Redesigning a nanobody against a bacterial acetyltransferase

The surface this nanobody covers spans helices, strands and loops of the [ribosomal protein bS18]-alanine N-acetyltransferase from Desulfovibrionaceae. The strands present glutamates and arginines alongside nonpolar side chains. One loop offers phenylalanine, leucine and tryptophan, and another carries adjacent tyrosines followed by small and acidic residues.

Target sequence: MSLPAGDTAPRRLTAGDAAAMQALEAACFSLPWSEEQCRAAFSQQAFVAYGLEEAGVLQGYISLYQAADELEVLNLAVLPVARRQGLGERLLRTALQEAEKTGINRALLEVRTGNAPAIALYEKCGFVRVGKRPRYYADTGEDALIYQCDLAPQD

Starting nanobody sequence: EVQLVESGGGLVQPGGSLRLSCAASGFILSDFSSSWVRQAPGKGLEWIGRIYQDGDTEYNPSLKSLVTISRDNSKNTLYLQMNSLRAEDTATYYCATIGRFGDGYAMFYWGQGTTVTVSS

Predicted starting complex, target first:
């Protein structure tokens, strides 16, 4: 029997998950990472990803860039049919909790001004707006909002 | 083809200075934010700093007084100026352009690195 939805703990992803990650990218974004980009990311030590599965099928993932005492959220992708089940929040909170254990002091991200669902999620998880970069997205001229979350001391 | 190529590494004496370069091809560097990262032998990655599209910079607080990041848009090149080098600054230095462009376009490029050795 597959595990019930919502009870599966996130797991750390590896290069073997590249095809599943690409499938999520394609379902979520108009310009997804290729499978090759997803696989190659794992050869870089700064790259970390966590995923949630249901019945052996990847339902969502989060990827991060971690260096020194800081992380940046790169992608957060949840299958459209699996949305509104709190998977994005579970993935983000897991990533932040694991980062705290390794000495990360803060998390950063960039988000389009028009991405209200993502903004709401980040704010719910403790991110605060710390800046704006005008015309950050060259293809649309859209601004980026810069969000930061301070993490608890690990000692 | 998208490439980031670091250069300018080498052997330098303690107290010295060095400027590293990161030449970008296949994309416009100023369309993205970019970072410098280093890895000393046997250690984890250490973030040095970031430069945004508008030229604003942000630095690792422990390195802020020792480093300066700049970009020359006419040469599509990112720079890292390092001063007052110490033996602990011996590392491989990477430039990276990582993030989303537009509606989900991903830039995930990382150079091959250039090695700096501070001799002492």
């Amino acid at each position: 029997m597959s595990l019930p939805a919502g009870d599966t703990a996130p797991r750390r992803l590896t290069a073997g998950d590249a095809a599943a990650m690409q499938a999520l990218e394609a379902a979520c974004f108009s310009l997804p990472w290729s499978e090759e980009q997803c696989r190659a990311a794992f050869s870089q030590q700064a790259f970390v990803a966590y995923g949630l599965e249901e019945a052996g099928v990847l339902q969502g993932y989060i990827s991060l860039y971690q260096a020194a005492d800081e992380l940046e959220v790169l992608n957060l992708a949840v299958l459209p049919v699996a949305r509104r089940q709190g998977l994005g929040e579970r993935l983000l909170r897991t990533a932040l909790q694991e980062a705290e254990k390794t000495g990360i002091n803060r998390a950063l991200l960039e988000v389009r001004t028009g991405n209200a669902p993502a903004i709401a999620l980040y704010e719910k998880c403790g991110f605060v707006r710390v800046g704006k970069r005008p015309r950050y997205y060259a293809d649309t001229g859209e601004d980026a909002l810069i969000y930061q979350c301070d993490l608890a001391p690990q000692d | 083809e998208v490439q980031l190529v670091e250069s300018g590494g080498g052997l330098v004496q303690p107290g010295g200075s060095l400027r590293l370069s990161c030449a970008a091809s296949g994309f416009i560097l100023s369309d993205f934010s970019s970072s410098w990262v280093r890895q000393a032998p046997g250690k984890g990655l250490e973030w040095i700093g970031r430069i945004y599209q508008d030229g604003d910079t942000e630095y690792n607080p422990s390195l802020k007084s020792l480093v300066t990041i700049s970009r020359d848009n006419s040469k599509n090149t990112l720079y890292l100026q390092m001063n007052s080098l110490r033996a602990e600054d011996t590392a491989t230095y990477y430039c990276a352009t990582i993030g989303r462009f537009g509606d989900g376009y991903a830039m995930f490029y990382w150079g091959q690195g250039t090695t700096v050795t501070v001799s002492s």

Every structure and binding effect described here is computed rather than measured.

In the starting model, the binder's CDR2 forms salt bridges, from R50 to target E72 and E110 and from D56 to target R133. CDR3 supplies nonpolar packing, including I98 against target Y65 and L74, while framework residues Q39, L45 and W110 meet the region around target Q44 to A46. Each step applies substitutions to the baseline, the best design so far. Substituted residues always belong to the binder.

Step 1. Y52→Q in CDR2, with G102→R and A106→Y in CDR3, is predicted to impair binding. In the baseline, Y52 lies against target R133, the G102 backbone hydrogen-bonds to target R112, and A106 grazes target W33. The variant cannot be placed reliably, so its contacts are unknown. Crowding at two formerly small positions is plausible, as is repulsion between the new arginine and target R112.

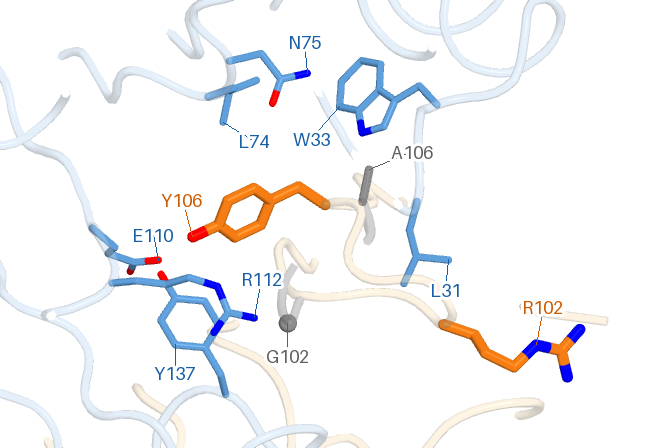
A106→Y and G102→R near target W33 and R112, with the variant laid onto the earlier pose, old side chains in gray, new ones in orange and target residues in blue. Only one of the repeated predictions is pictured each time, with dashes for its possible hydrogen bonds; some don't hold up in repeat predictions, and the text doesn't count them.

Step 2. Pairing R50→N in CDR2 with F101→Y in CDR3 gives a design that ranks worse. R50 pairs with target E72 and E110 in the baseline, and F101 rests on target A138 and D139. No dependable pose emerges for the variant. A short, neutral asparagine cannot reproduce the salt bridges, which is a likely cost.

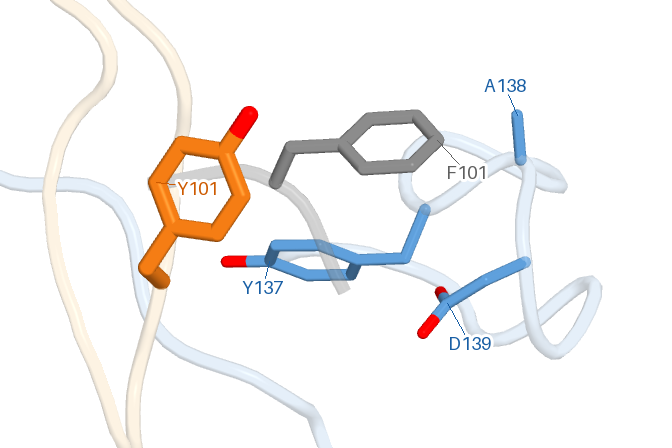
F101→Y near target Y137, A138 and D139, with the variant laid onto the earlier pose.

Step 3. D56→K and E58→D in CDR2, together with G104→D in CDR3, are expected to reduce affinity. Binder E58 and G104 only brush target R106 and F29, respectively, whereas D56 forms a salt bridge with target R133. Lysine would bring like charges together there, although the variant's placement is too uncertain to confirm this. The starting design remains the baseline.

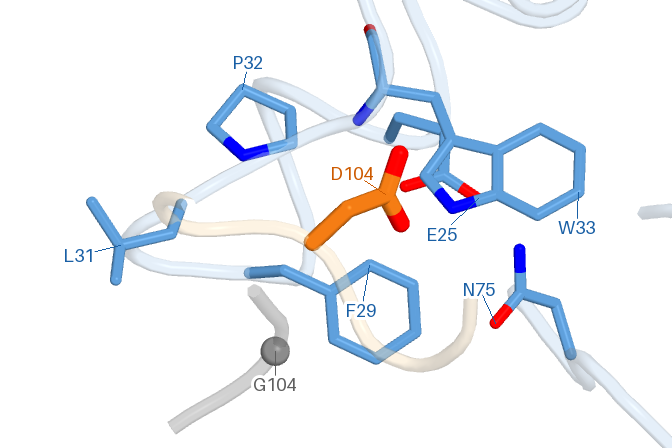
G104→D near target E25, F29 and N75, with the variant laid onto the earlier pose.

Step 4. Q53→N in CDR2 and G102→S in CDR3 are predicted to improve binding. N53 still touches target Y136 but, in this model, lacks glutamine's hydrogen bond to its backbone. S102 retains the backbone hydrogen bond to target R112, engages target D139 through both backbone and side chain, and rests against target T140. The small hydroxyl-bearing side chain seems well matched to this polar loop, though its effect is not isolated. Both substitutions enter the baseline.

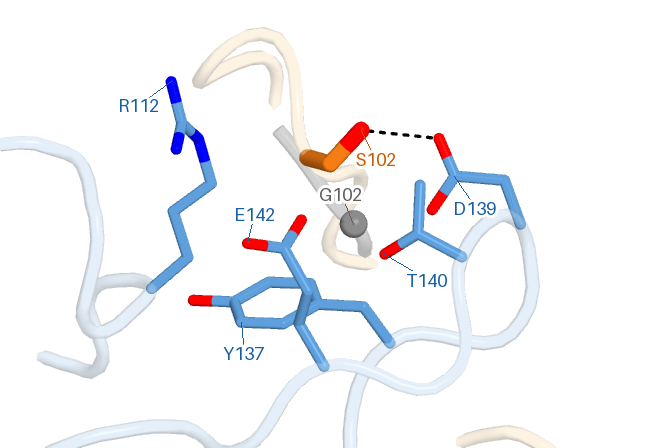
G102→S among target R112, D139 and T140, with the old binder laid onto the new pose.

Step 5. With S33→G in CDR1 and I98→V in CDR3, the design is inferior by the score. Glycine gives up a marginal contact with target Y136. Valine, one carbon smaller than isoleucine, keeps target L74 but no longer reaches target Y65. Elsewhere, binder D31 leaves target A138, while binder R50 and R100 gain polar contacts with target E70 and A138, respectively. Thinner packing or a more flexible CDR1 may outweigh those gains.

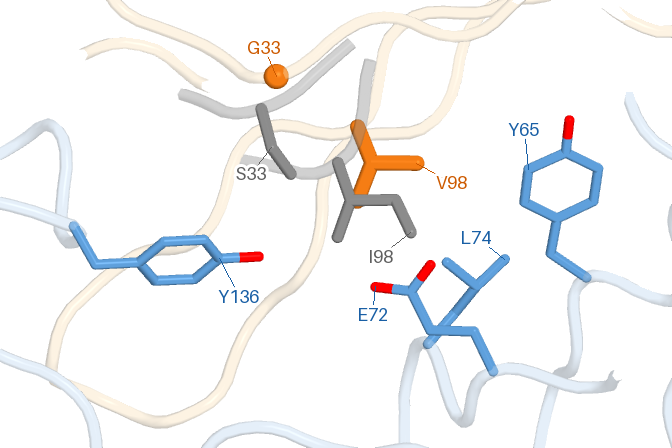
I98→V and S33→G with target Y65, E72, L74 and Y136.

Step 6. The CDR3 substitutions G99→R, F101→Y and Y105→H are expected to enhance affinity. Position 99 makes no lasting target contact before or after. F101 touches target L31 and D139 in the baseline, and tyrosine keeps only the former. Y105 lies against target F29 and N75, whereas H105 meets target F29 and L31 and hydrogen-bonds to the latter's backbone. Binder A106 trades packing against target L74 for a backbone hydrogen bond to target W33, and binder D31 and F32 leave target A138. The compact, polar histidine may seat CDR3 better, but the credit cannot be divided. All three are carried forward.

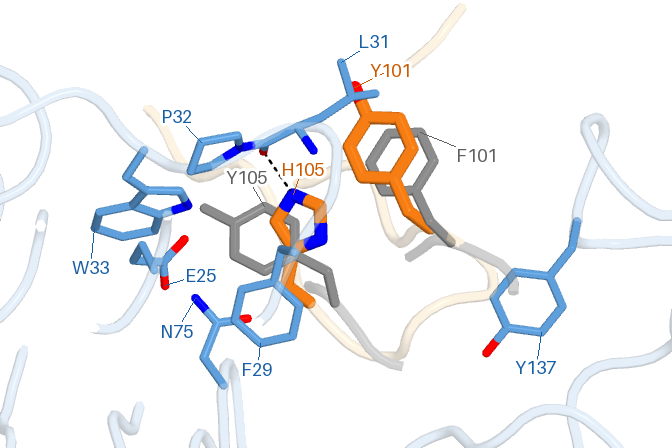
Y105→H and F101→Y with target F29, L31, W33 and N75.

Step 7. R100→Y and Y109→T, both in CDR3, rank worse than the baseline. R100 forms salt bridges with target E72 and E110 and hydrogen-bonds to the backbone of target V73 and L74. Tyrosine preserves some hydrogen bonding and packing but carries no charge. Since position 109 loses only a faint contact with target Q37, the missing charge beside the glutamates is the likelier cause.

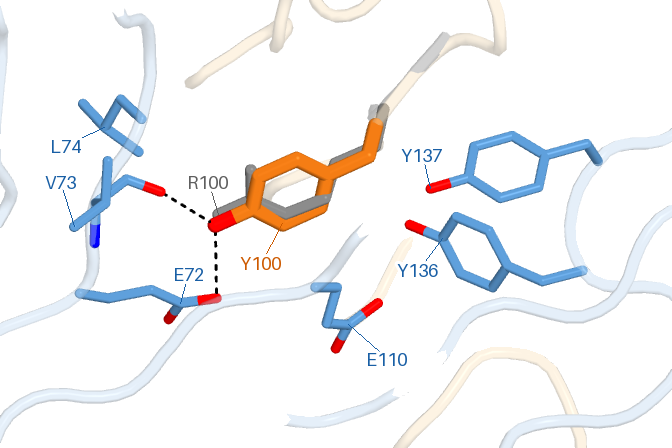
R100→Y among target E72, V73, L74, E110, Y136 and Y137.

Step 8. Y52→F in CDR2, with S102→G and G104→S in CDR3, is predicted to impair binding. F52 still lies against target R133, and S104 gains a hydrogen bond to target N115. Binder S33 and H105 also add contacts. Glycine at 102 keeps backbone hydrogen bonds but loses the side-chain bond to target D139 and the packing against target T140. Read with step 4, this suggests that the serine side chain is useful.

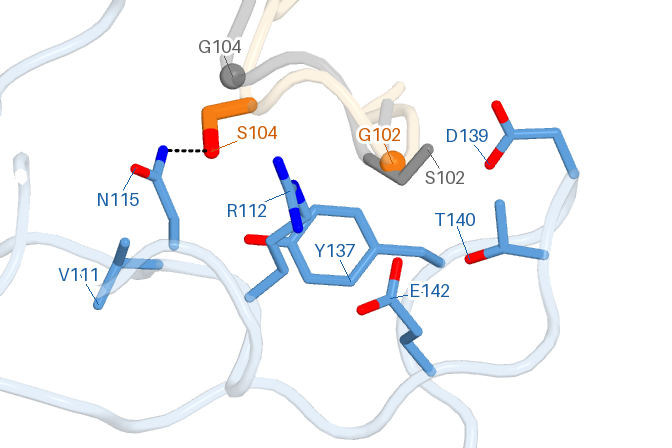
S102→G and G104→S with target R112, N115, D139 and T140.

Step 9. Combining Y52→F in CDR2 with A106→E and M107→F in CDR3 is expected to reduce affinity sharply. In the baseline, the A106 backbone hydrogen-bonds to target W33 and N75, and M107 leans on that same tryptophan. The variant has no trustworthy pose. Because F52 preserves its contact in step 8, suspicion falls on the added charge and bulk near target W33.

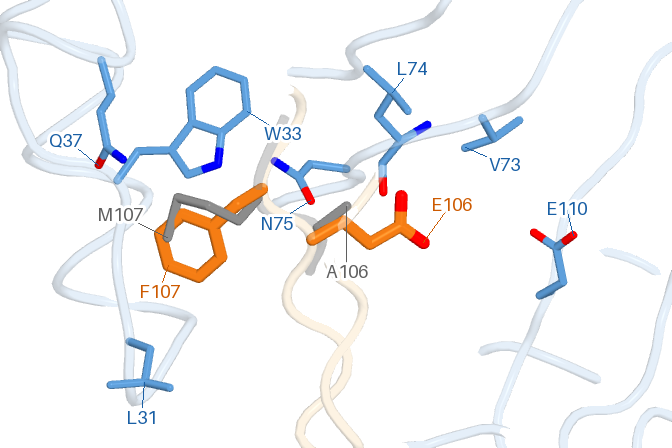
A106→E and M107→F near target W33, L74 and N75.

Step 10. R50→K in CDR2, with Y101→T and Y109→W in CDR3, leaves predicted binding about the same. Lysine maintains the salt bridge to target E72, position 101 shifts from target L31 to target D139, and W109 finds no stable partner. Other contacts come and go, including a new salt bridge from binder E58 to target R133. Positive charge may be the main requirement at position 50, and the other two positions appear tolerant. The baseline is unchanged.

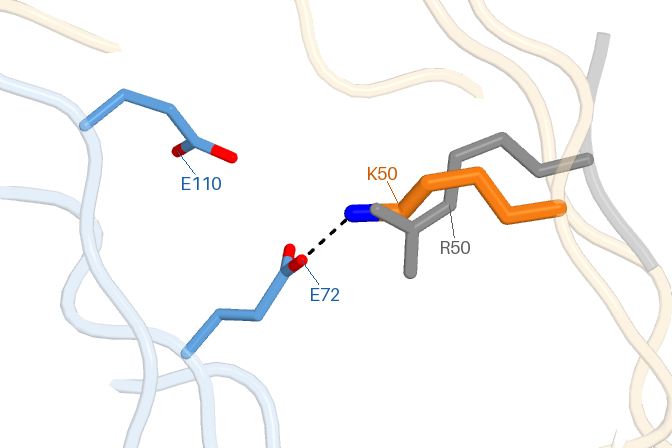
R50→K beside target E72 and E110.

Step 11. The design carrying Y52→W in CDR2 and D103→N in CDR3 is superior by the score. Tyrosine contacts target R133, while the larger indole also reaches target E110 and Y136. N103 gives up aspartate's hydrogen bond to the backbone of target S30 and merely skims target F29. Meanwhile, binder H105 exchanges packing against target L31 for packing and a hydrogen bond with target E25. Broader aromatic coverage plausibly helps, though removing the charge at 103 may contribute. This becomes the baseline.

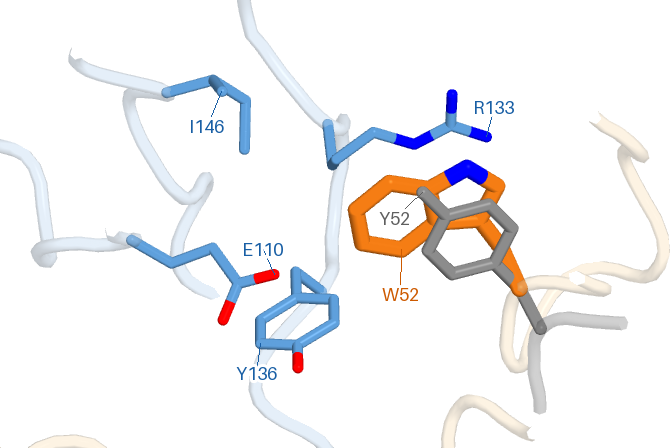
Y52→W with target E110, R133, Y136 and I146.

Step 12. S33→M in CDR1 and H105→Y in CDR3 rank far worse. Methionine, like serine, hardly engages the target. Y105 spreads across target F29, L31, P32 and W33 and hydrogen-bonds to the tryptophan, but histidine's bond to target E25 disappears. Binder A106 loses its backbone bond to target W33, and binder R50 swaps target E110 for E70. The contacts alone do not explain so large a drop, although the bigger side chains may displace their neighbours.

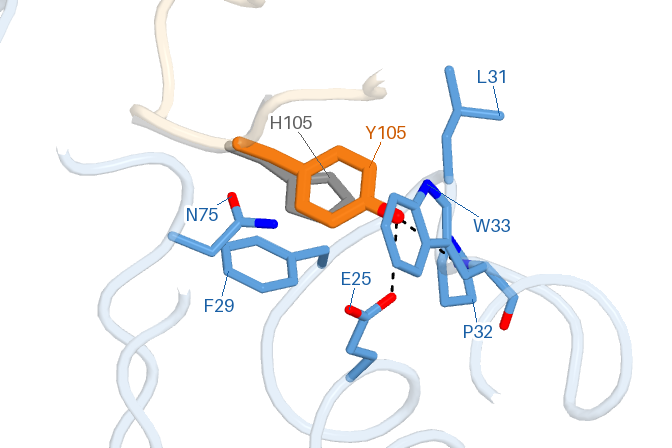
H105→Y among target E25, F29, L31, P32 and W33.

Step 13. D56→Y in CDR2 and N103→Q in CDR3 are predicted to impair binding severely. Tyrosine still rests against target R133 but cannot replace aspartate's salt bridge, and binder N53 loses a hydrogen bond that it makes to the backbone of target Y136 in the current baseline. Q103 gains a hydrogen bond to target S30. As in step 3, removing the negative charge at 56 is the probable liability.

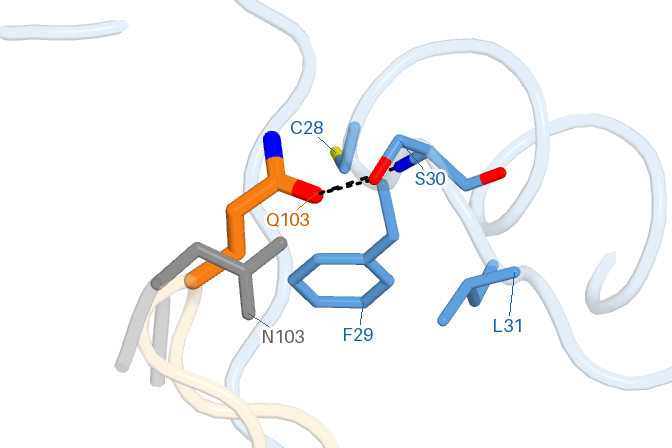
N103→Q beside target C28, F29, S30 and L31.

Step 14. With W52→K in CDR2 and I98→H in CDR3, the design is markedly inferior by the score. It cannot be positioned with confidence. Lysine would replace a broad aromatic contact with a positive charge beside target R133, and histidine would put a polar ring where isoleucine meets target L74. Either could be responsible.

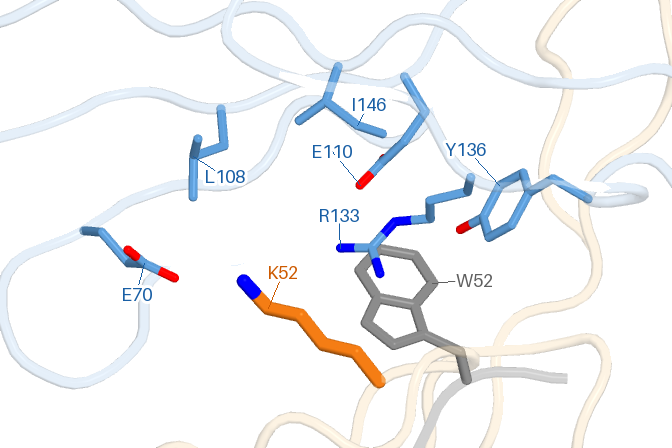
W52→K near target E110, R133, Y136 and I146.

Step 15. R50→S and D56→E in CDR2, with S102→D in CDR3, are expected to reduce affinity greatly. No reliable pose is found, so any explanation rests on the baseline. Serine at 50 cannot form salt bridges to target E72 and E110, and aspartate at 102 would confront target D139 with a like charge. Glutamate at 56 preserves the charge facing target R133 but alters its reach.

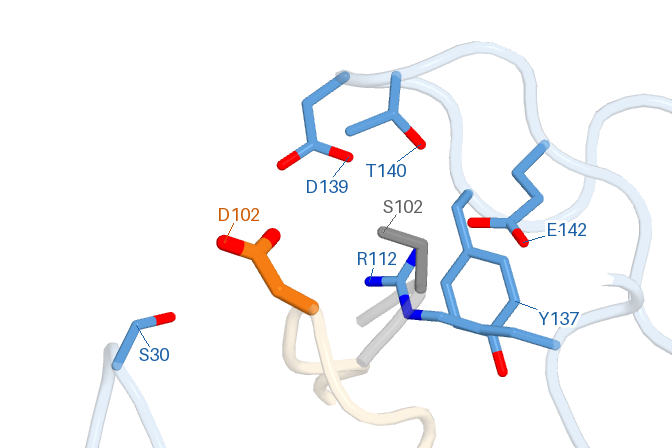
S102→D near target R112, D139, T140 and E142.

Step 16. The CDR2 pair N53→F and D54→G ranks worse. Phenylalanine lies against target R135 and Y136 but lacks asparagine's hydrogen bond to the target backbone. Glycine removes the salt bridge from D54 to target R133, and binder R50 loses its pairing with target E110. The added nonpolar contact apparently fails to repay these polar losses.

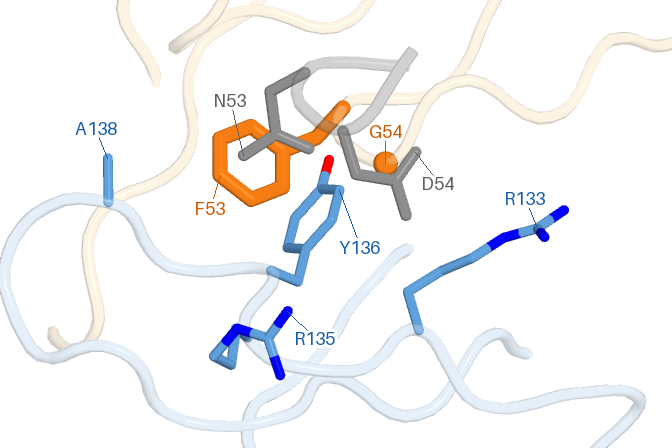
N53→F and D54→G with target R133, R135 and Y136.

Step 17. R100→H and H105→N, both in CDR3, are predicted to impair binding. H100 keeps arginine's packing but offers target E72 and E110 hydrogen bonds in place of salt bridges, and it no longer bonds to the backbone of target V73 and L74. N105 retains contact with target E25 and F29. The shorter, largely neutral residue at 100 is therefore the likelier cause, in agreement with step 7.

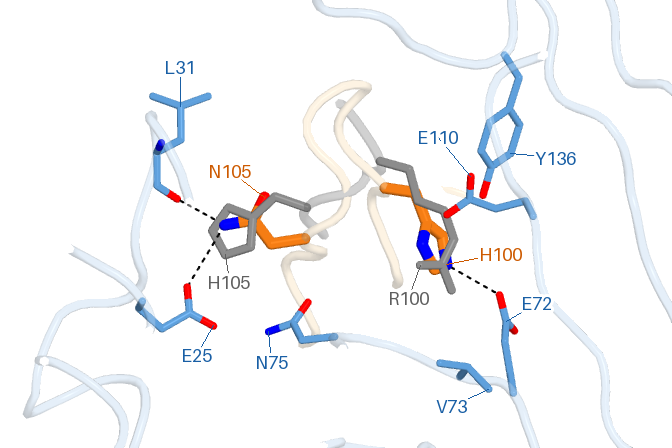
R100→H and H105→N with target E25, L31, E72, V73 and E110.

The best design overall comes from step 11 and carries Y52→W, Q53→N, G99→R, F101→Y, G102→S, D103→N and Y105→H. It ranks far better than the start, and its interface is predicted with moderate confidence.

Final sequence: EVQLVESGGGLVQPGGSLRLSCAASGFILSDFSSSWVRQAPGKGLEWIGRIWNDGDTEYNPSLKSLVTISRDNSKNTLYLQMNSLRAEDTATYYCATIRRYSNGHAMFYWGQGTTVTVSS

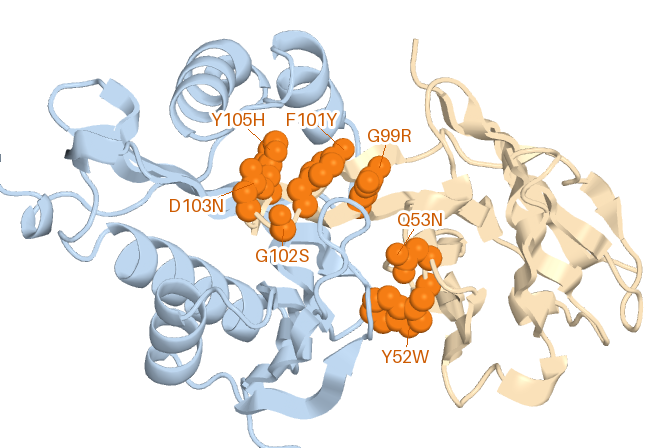
The whole final complex, with the target in pale blue, the binder in pale orange and side chains that differ from the start as orange spheres.

For this target, the predictions favor complementary charges against the strands. Binder position 100 is best served by arginine and position 50 by arginine or possibly lysine, facing target E72 and E110. Aspartates at binder 54 and 56 face target R133, with tryptophan at 52 spanning the acidic and basic patches and asparagine at 53 meeting target Y136.

Elsewhere they favor compact polar side chains, with serine at binder 102 beside target D139 and histidine at 105 beside target E25 and F29. Binder I98, M107 and F108 cover the nonpolar surface of target W33, Y65 and L74, while the small A106 bonds through its backbone. Framework Q39, L45 and W110 complete the modelled interface but remain untested.

The predictions argue against neutralizing the salt bridges, placing like charges near target R112, R133 or D139, making binder 98 smaller or polar, and adding bulk at binder 105 to 107. Because the substitutions come in groups, each of these preferences is an inference.